Client: How can an antibody grip a site made largely of loops, where acidic and basic side chains lie among exposed backbone and small hydrophobic patches? The target is the flagellar assembly factor FliW from Carboxydothermus hydrogenoformans.

Target: MFILRLFSPAFGEIEADESQIFSFPEGLPGFSHLKKFLLIRHRDNSPFFFLIAIDEPEIYFILIEPSRLLADYHVELSCEQQGLLHLSEETPVLSLNIVRIPPEAKEMIINLKAPVVFNLQEKIARQIILDADYPVRYPIPLSKVKEKADAGTK

Starting antibody Fv: VH: QVQLQQSGPGLVKPSQTLSLTCAISGDSVSSYSAAWNWIRQSPSRGLEWLGRTYYRSKWYNDYAESVKSRITINPDTSKNQFSLQLNSVTPEDTAVYYCARDIYESGDWYGAFDIWGQGTMVTVSS VL: DIQMTQSPSSLSASVGDRVTITCRTSQSISSYTHWYQQKPGKAPKLLIYAASSLQSGVPSRFSGSGSGTDFTLTISSLQPEDFATYYCQQSYTFGQGTKVEIK

Backbone model:
């Protein structure tokens, strides 16, 4: 595996392999020019990930795996959306949601309407706006996250 | 409450520079959660996004392709404002100019504008 | 570049009517669709963002829906203050507007 090294003001020096790099053909809303992102899990068993722009590493997003917290949340992609991600029935997929954790807050705020969907085989990703009527602002108690994420959330 | 207050001349001669300022109260121009935009409206082109500025460890600018060669948007942290400069104006730049803030929710800018300035009518005429 | 077409360009309606305005985009992309109301001499006012999210302070008679290339704004029961021009937006591109007039 090829090792990538980059510096981020928020994360310092990062070493990652090529398997953690994803191409975003359309970027993200508001950042359409940023086409490559590094995906890093916060730590083992953490539901949190960081998505870091490779060309501008001061730009990053916090992502959460909602399946660990929300049993009834389902990411269902249309045929067209599946085509844009080059998905077939056997394609390994990861779906994560952008989250904000306000300072001193007891809640985090999840965008359930528009998950970031990763094709783990071809290393492409897109933020997909779901047809289902999920909220773009879904607050959830941090105590629920800390309970599932174990001691690493300190 | 966040409020945007615009200022600048309403009449500009062709070939000169249009200059407008948007003063921010209730928020900081350098806020992590904020992006500051200029949008104009004319009968012939309707609503047209011109560009934005925002701060993420450094200042960034994004400009619409239609005006990219003529536009500059500058923040001013000491006055808590941001400006628009549009060079080499023609009568086709006649419009109402608005400053606006992107709505920010869940760690994302949605590209919608939830706070607007009052608008400045700018006429480009001899 | 995204092109956006609103339908109709204008309509006449009475207080109490259900009004539907559509916005069609030139391509189906993963971009949020937003809706604005504008009255003469005023800045646009955000009603709906991200296709269906109601902006704070906007009455619940306004709703948004749609996916792919087709999006709608619905006013379930038109009120006197709802006579205005409505705009859709996607990726910093605005529709041409739909004027809602009193019948």
């Amino acid at each position: 595996m090829f090792i990538l090294r980059l510096f981020s003001p928020a994360f310092g020096e990062i070493e990652a392999d090529e398997s953690q790099i994803f191409s975003f053909p359309e970027g993200l809303p508001g950042f359409s020019h940023l086409k490559k992102f590094l995906l890093i899990r916060h730590r083992d068993n953490s539901p949190f990930f960081f998505l870091i722009a490779i060309d501008e590493p001061e730009i990053y997003f916090i992502l959460i795996e909602p399946s660990r917290l929300l049993a009834d949340y389902h990411v269902e992609l249309s045929c067209e959306q599946q085509g844009l991600l080059h998905l077939s029935e056997e394609t390994p997929v990861l779906s994560l949601n952008i989250v904000r954790i306000p300072p001193e807050a007891k809640e985090m705020i999840i965008n359930l309407k528009a998950p970031v969907v990763f094709n783990l085989q071809e290393k492409i990703a897109r933020q997909i706006i779901l047809d289902a009527d999920y909220p773009v602002r879904y607050p959830i108690p941090l105590s629920k996250v800390k309970e599932k994420a174990d001691a690493g959330t300190k | 409450q966040v409020q945007l207050q615009q200022s600048g001349p309403g009449l500009v001669k062709p070939s000169q520079t249009l200059s407008l300022t948007c003063a921010i109260s209730g928020d900081s121009v350098s806020s992590y959660s904020a992006a500051w935009n200029w949008i104009r409206q004319s009968p012939s082109r309707g609503l047209e996004w011109l560009g934005r500025t925002y701060y993420r460890s450094k200042w960034y600018n994004d400009y619409a392709e239609s005006v990219k060669s003529r536009i500059t948007i500058n923040p001013d942290t000491s006055k808590n404002q941001f400006s628009l400069q549009l060079n080499s104006v023609t009568p086709e730049d006649t419009a109402v100019y608005y400053c606006a803030r992107d709505i920010y929710e869940s760690g994302d800018w949605y590209g919608a504008f939830d706070i607007w300035g009052q608008g400045t009518m700018v006429t480009v005429s001899s | 570049d995204i092109q956006m077409t609103q339908s109709p360009s204008s309509l006449s309606a009475s207080v109490g009517d259900r009004v539907t305005i559509t916005c069609r985009t030139s391509q189906s992309i993963s971009s949020y669709t937003h809706w604005y109301q504008q009255k003469p001499g005023k800045a646009p006012k955000l009603l709906i963002y991200a296709a269906s999210s109601l902006q704070s302070g906007v009455p619940s008679r306004f709703s948004g829906s749609g996916s792919g290339t087709d999006f709608t704004l619905t006013i379930s029961s038109l009120q006197p203050e709802d006579f205005a021009t409505y705009y859709c937006q996607q990726s910093y591109t605005f529709g041409q507007g739909t004027k809602v007039e009193i019948k």

Consultant: It has to cover the nonpolar patches while finding partners for the polar groups it buries. The structures and binding effects discussed here are all computed, not measured. Numbering is sequential along each chain, with no antibody scheme applied.

Client: What comes of changing heavy-chain serine 106 to leucine, with light-chain serine 28 to arginine, serine 30 to asparagine, threonine 33 to leucine and histidine 34 to asparagine?

Consultant: A predicted gain, and this mutant becomes the baseline. In CDR-L1, Ser28 only grazes target Glu80, whereas Arg28 forms salt bridges with target Glu80 and Asp131, as suits a long cationic side chain. Light-chain Asn30 replaces faint contacts with hydrogen bonds to the backbone of target Gln127 and Ile129. Light-chain positions 33 and 34 make no lasting contact.

Heavy-chain Leu106 gives up serine's packing against target Ile109 and Asn111 and its bond to the Val136 backbone, merely brushing Ile98 and Arg100. The new light-chain polar contacts seem the likeliest cause, though no substitution is isolated.

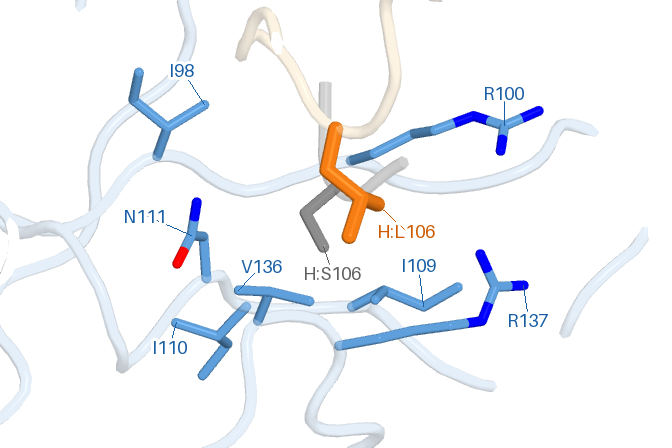
Heavy-chain serine 106 to leucine, with the old side chain gray, the new one orange, and target residues including Ile98, Arg100, Asn111 and Val136 blue. Only one of the repeated predictions is pictured each time, with dashes for its possible hydrogen bonds; the text follows the consensus of the predictions, so the two can differ.

Client: How about heavy-chain leucine 106 to tryptophan with tryptophan 109 to tyrosine?

Consultant: Predicted binding is about level, so neither is kept. In CDR-H3, Trp106 rests against target Arg100, Ile101 and Pro103, and Tyr109 covers target Pro29 and Gly30 as tryptophan does. The salt bridge from heavy-chain Glu105 to target Arg137 disappears, perhaps offsetting the added packing.

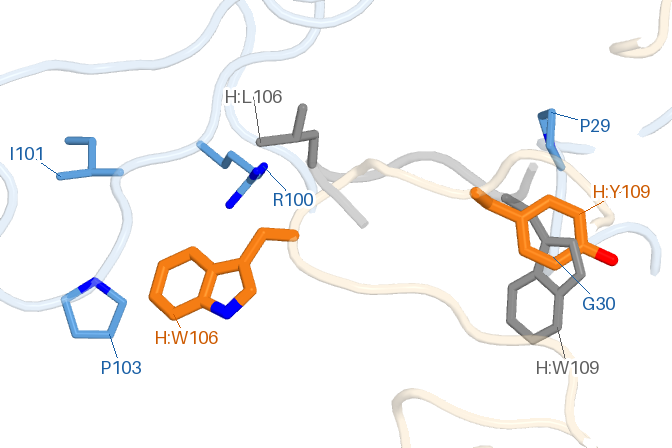
Heavy-chain leucine 106 to tryptophan and tryptophan 109 to tyrosine, the old binder overlaid on the new pose, with target Pro29, Gly30 and Arg100.

Client: And heavy-chain isoleucine 103 to threonine with aspartate 108 to asparagine?

Consultant: No real change is predicted, and the baseline stands. Neither residue at 103 holds a target contact, and Asn108 keeps aspartate's hydrogen bond to target Asn111. Some heavy-chain packing appears elsewhere, while light-chain Arg28 loses its bridge to target Glu80.

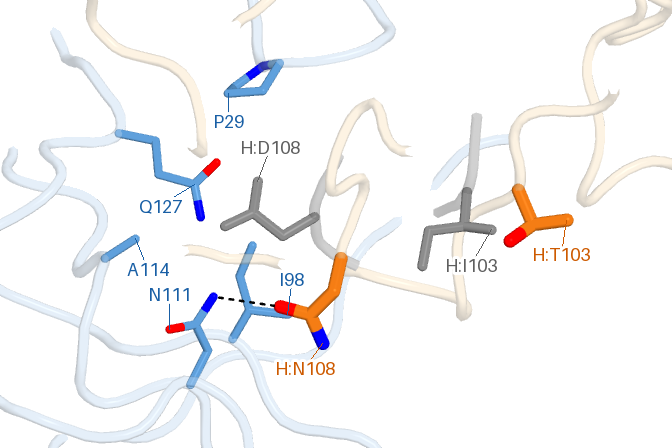
Heavy-chain aspartate 108 to asparagine and isoleucine 103 to threonine, with target Pro29, Asn111 and Gln127.

Client: What does heavy-chain aspartate 108 to asparagine do alone?

Consultant: It is predicted to be neutral and is set aside. Its hydrogen bond moves from target Asn111 to Gln127. The position apparently has no need of a negative charge.

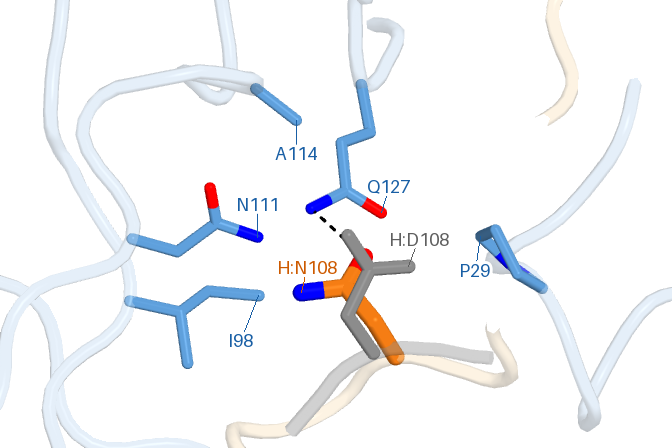
Heavy-chain aspartate 108 to asparagine, with target Asn111, Ala114 and Gln127.

Client: Take heavy-chain isoleucine 103 to threonine with leucine 106 to alanine.

Consultant: The prediction stays flat, leaving the baseline in place. Thr103 has no steady partner, and little Ala106 lies against target Arg100, which leucine only skims. Leucine's bulk seems to contribute little.

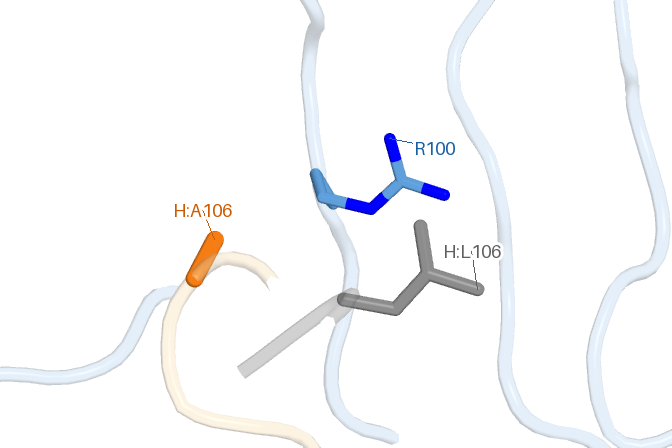
Heavy-chain leucine 106 to alanine beside target Arg100, the old binder overlaid on the new pose.

Client: And heavy-chain leucine 106 to tryptophan by itself?

Consultant: A predicted tie, so leucine stays. The indole makes fuller contact with target Arg100, while light-chain Tyr32 slips off target Val136. Aromatic rings often pair well with arginine, but no net benefit shows here.

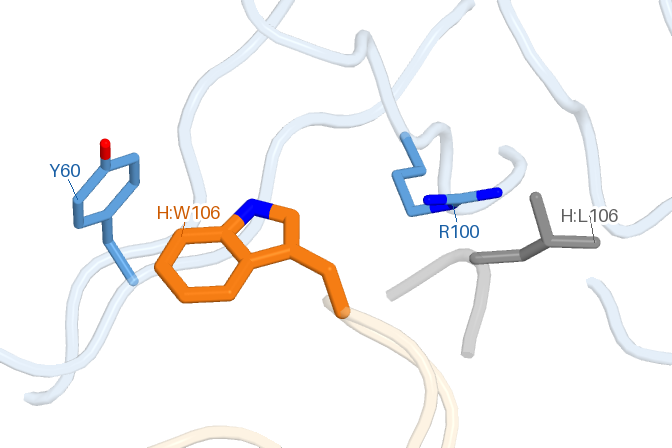
Heavy-chain leucine 106 to tryptophan with target Tyr60 and Arg100, the old binder overlaid on the new pose.

Client: What if heavy-chain isoleucine 103 to threonine, aspartate 108 to asparagine and tryptophan 109 to tyrosine come together?

Consultant: They give a slight predicted gain and enter the baseline. Asn108 now packs against target Asn111 besides hydrogen bonding to it, Tyr109 retains the contact with target Pro29 and Gly30, and Thr103 stays unengaged. The first two substitutions are neutral as a pair, so tyrosine appears to tip the balance, perhaps because a smaller ring lets its neighbour settle. That may depend on context, since it brings no gain alongside heavy-chain Trp106.

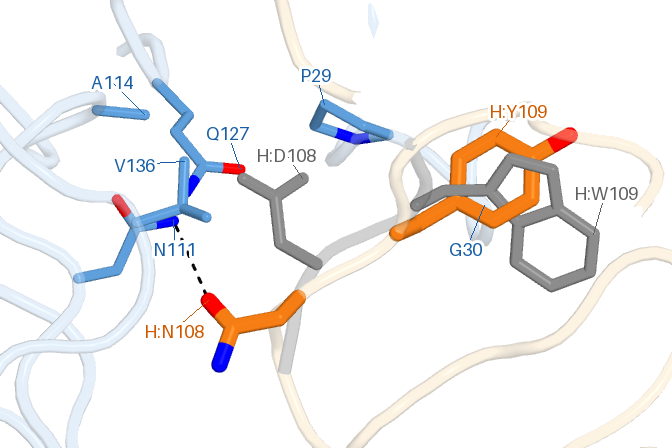
Heavy-chain aspartate 108 to asparagine and tryptophan 109 to tyrosine, with target Pro29, Gly30 and Asn111.

Client: How does heavy-chain serine 31 to arginine fare with threonine 103 to isoleucine?

Consultant: The result is a predicted loss, and the mutant is dropped. Neither position engages the target steadily, before or after. In CDR-H2, Ser57 and Tyr60 lose hydrogen bonds to target Glu58 and His33, respectively, but other contacts form with those same residues. The contacts leave this loss without a clear explanation.

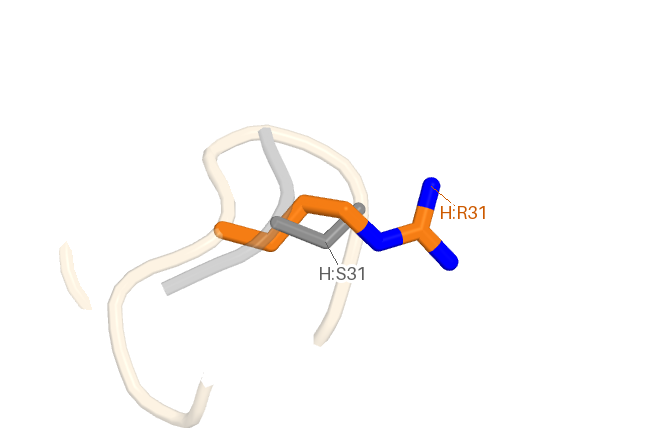
Heavy-chain serine 31 to arginine, with no target residue near enough to draw.

Client: What about heavy-chain leucine 106 to alanine with light-chain tyrosine 92 to tryptophan?

Consultant: Modelled binding hardly moves, and neither is carried forward. Ala106 trades glancing contacts with target Tyr60 and Ile98 for packing against Arg100. Neither aromatic at 92 finds a lasting partner on FliW.

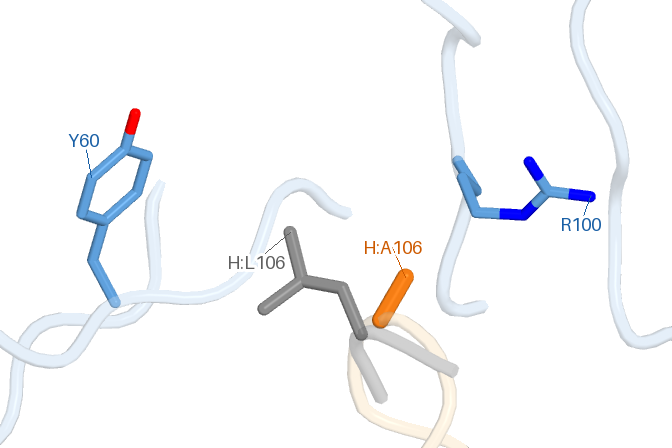
Heavy-chain leucine 106 to alanine, with target Tyr60 and Arg100.

Client: Consider heavy-chain serine 33 to glutamate, threonine 103 to isoleucine and leucine 106 to tryptophan, plus light-chain alanine 51 to valine and tyrosine 92 to aspartate.

Consultant: A slight predicted gain makes this the baseline. Only Trp106 has a steady contact, lying against target Arg100 in place of leucine's faint touches. Yet that substitution alone is neutral on an earlier baseline, so it cannot simply take the credit. The added acids might attract target arginines from a distance, but the contacts do not establish that.

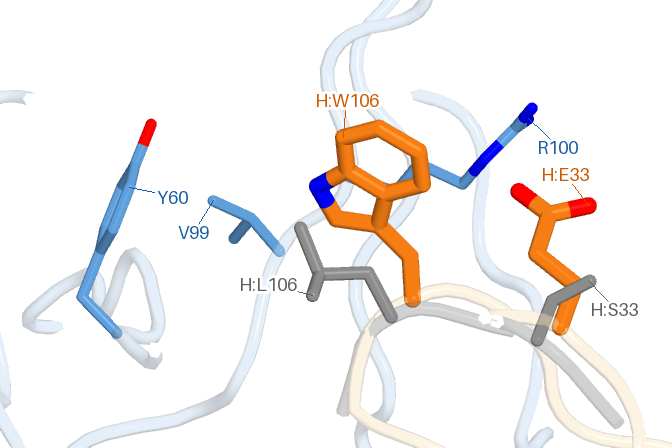
Heavy-chain leucine 106 to tryptophan and serine 33 to glutamate, with target Tyr60, Val99 and Arg100.

Client: And heavy-chain tyrosine 32 to asparagine and lysine 58 to asparagine, with light-chain valine 51 to alanine?

Consultant: Predicted binding is much the same, so the baseline holds. Asn32 loses tyrosine's light touch on target Glu58, and position 51 remains out of contact. Asn58, unlike the idle lysine, hydrogen bonds to target Glu56, but heavy-chain Ser57 loses its own bond there, which looks like an even exchange.

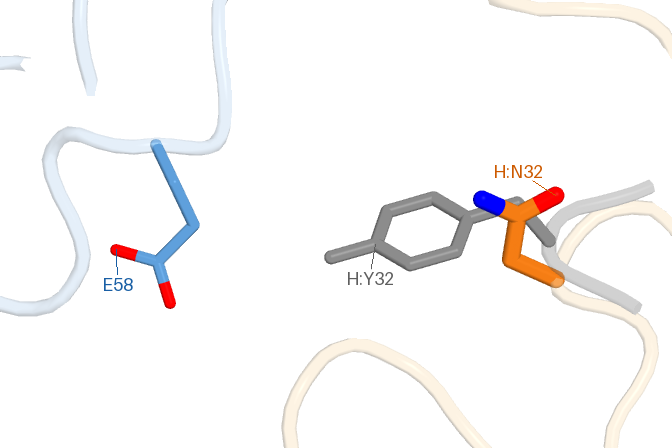
Heavy-chain tyrosine 32 to asparagine, with target Glu58.

Client: What follows from heavy-chain lysine 58 to asparagine with tryptophan 106 to serine?

Consultant: Neither gain nor loss is predicted, and the mutant is not adopted. Asn58 only grazes target Glu56. Serine meets target Arg100 as tryptophan does, again suggesting that size matters little at 106.

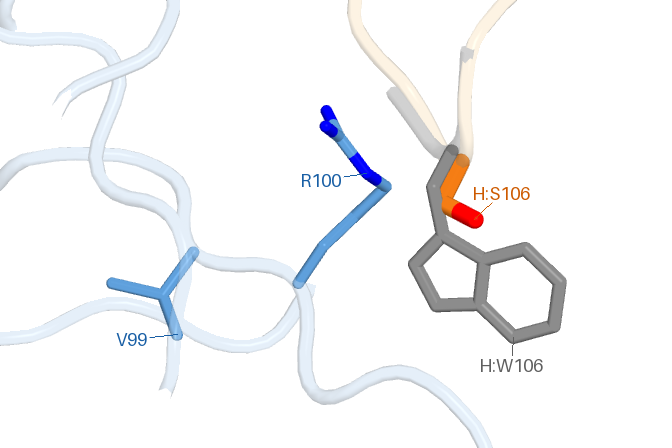
Heavy-chain tryptophan 106 to serine, with target Val99 and Arg100.

Client: How about heavy-chain tyrosine 60 to glutamate?

Consultant: It comes out even in the predictions, and tyrosine stays. Glutamate keeps the packing against target His33 but replaces a hydrogen bond to Glu56 with a nearby like charge. A new salt bridge from heavy-chain Glu33 to target Arg100 may compensate.

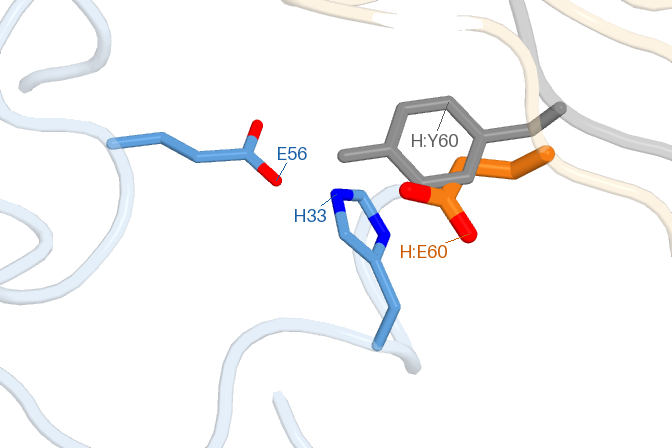
Heavy-chain tyrosine 60 to glutamate, with target His33 and Glu56.

Client: And heavy-chain tyrosine 32 to histidine and lysine 58 to asparagine, with light-chain valine 51 to alanine?

Consultant: The prediction is essentially unchanged, and the baseline remains. His32 loses the faint contact with target Glu58, Asn58 skims target Glu56, and Ala51 has no steady partner. A new hydrogen bond from light-chain Ser52 to target Asp133 brings no evident advantage.

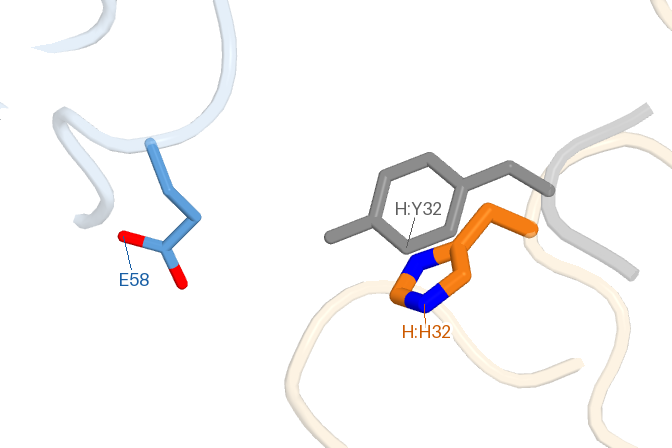
Heavy-chain tyrosine 32 to histidine, with target Glu58.

Client: Which design is best overall?

Consultant: The current baseline, with a large predicted gain over the start and a confidently modelled interface. It carries heavy-chain Glu33, Trp106, Asn108 and Tyr109, and light-chain Arg28, Asn30, Leu33, Asn34, Val51 and Asp92.

Final design: VH: QVQLQQSGPGLVKPSQTLSLTCAISGDSVSSYEAAWNWIRQSPSRGLEWLGRTYYRSKWYNDYAESVKSRITINPDTSKNQFSLQLNSVTPEDTAVYYCARDIYEWGNYYGAFDIWGQGTMVTVSS VL: DIQMTQSPSSLSASVGDRVTITCRTSQRINSYLNWYQQKPGKAPKLLIYAVSSLQSGVPSRFSGSGSGTDFTLTISSLQPEDFATYYCQQSDTFGQGTKVEIK

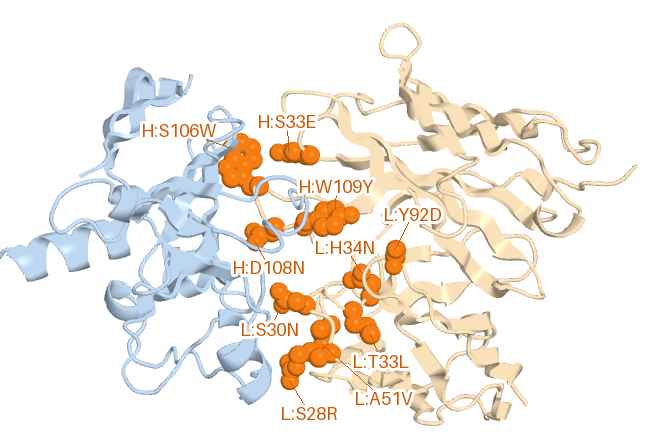
The whole final complex, with the target pale blue, the binder pale orange and side chains that differ from the start as orange spheres.

Client: So what does FliW want from a binder?

Consultant: On the light chain, the predictions favor a long cation at 28 for target Glu80 and Asp131, and an amide at 30 for the backbone of target Gln127 and Ile129, although these arrive in a group. Light-chain Tyr32 bonds to target Asn111 and covers target Val136 together with light-chain Ala50 and heavy-chain Tyr110.

On the heavy chain, the favored design has an aromatic at 104 against target Phe31, an acid at 105 for target Arg137, an amide at 108 for target Asn111, and tyrosine at 109 over target Pro29 and Gly30. Heavy-chain Ser57 and Tyr60 hydrogen bond to target Glu56, while position 106 accepts small or large residues beside target Arg100.

Avoid pairing heavy-chain Arg31 with the return to Ile103, a predicted loss in which arginine is the likelier culprit, since the best design contains Ile103. Expect little from bulk alone at heavy-chain 106, or from a hydrogen bond that merely replaces a neighbour's.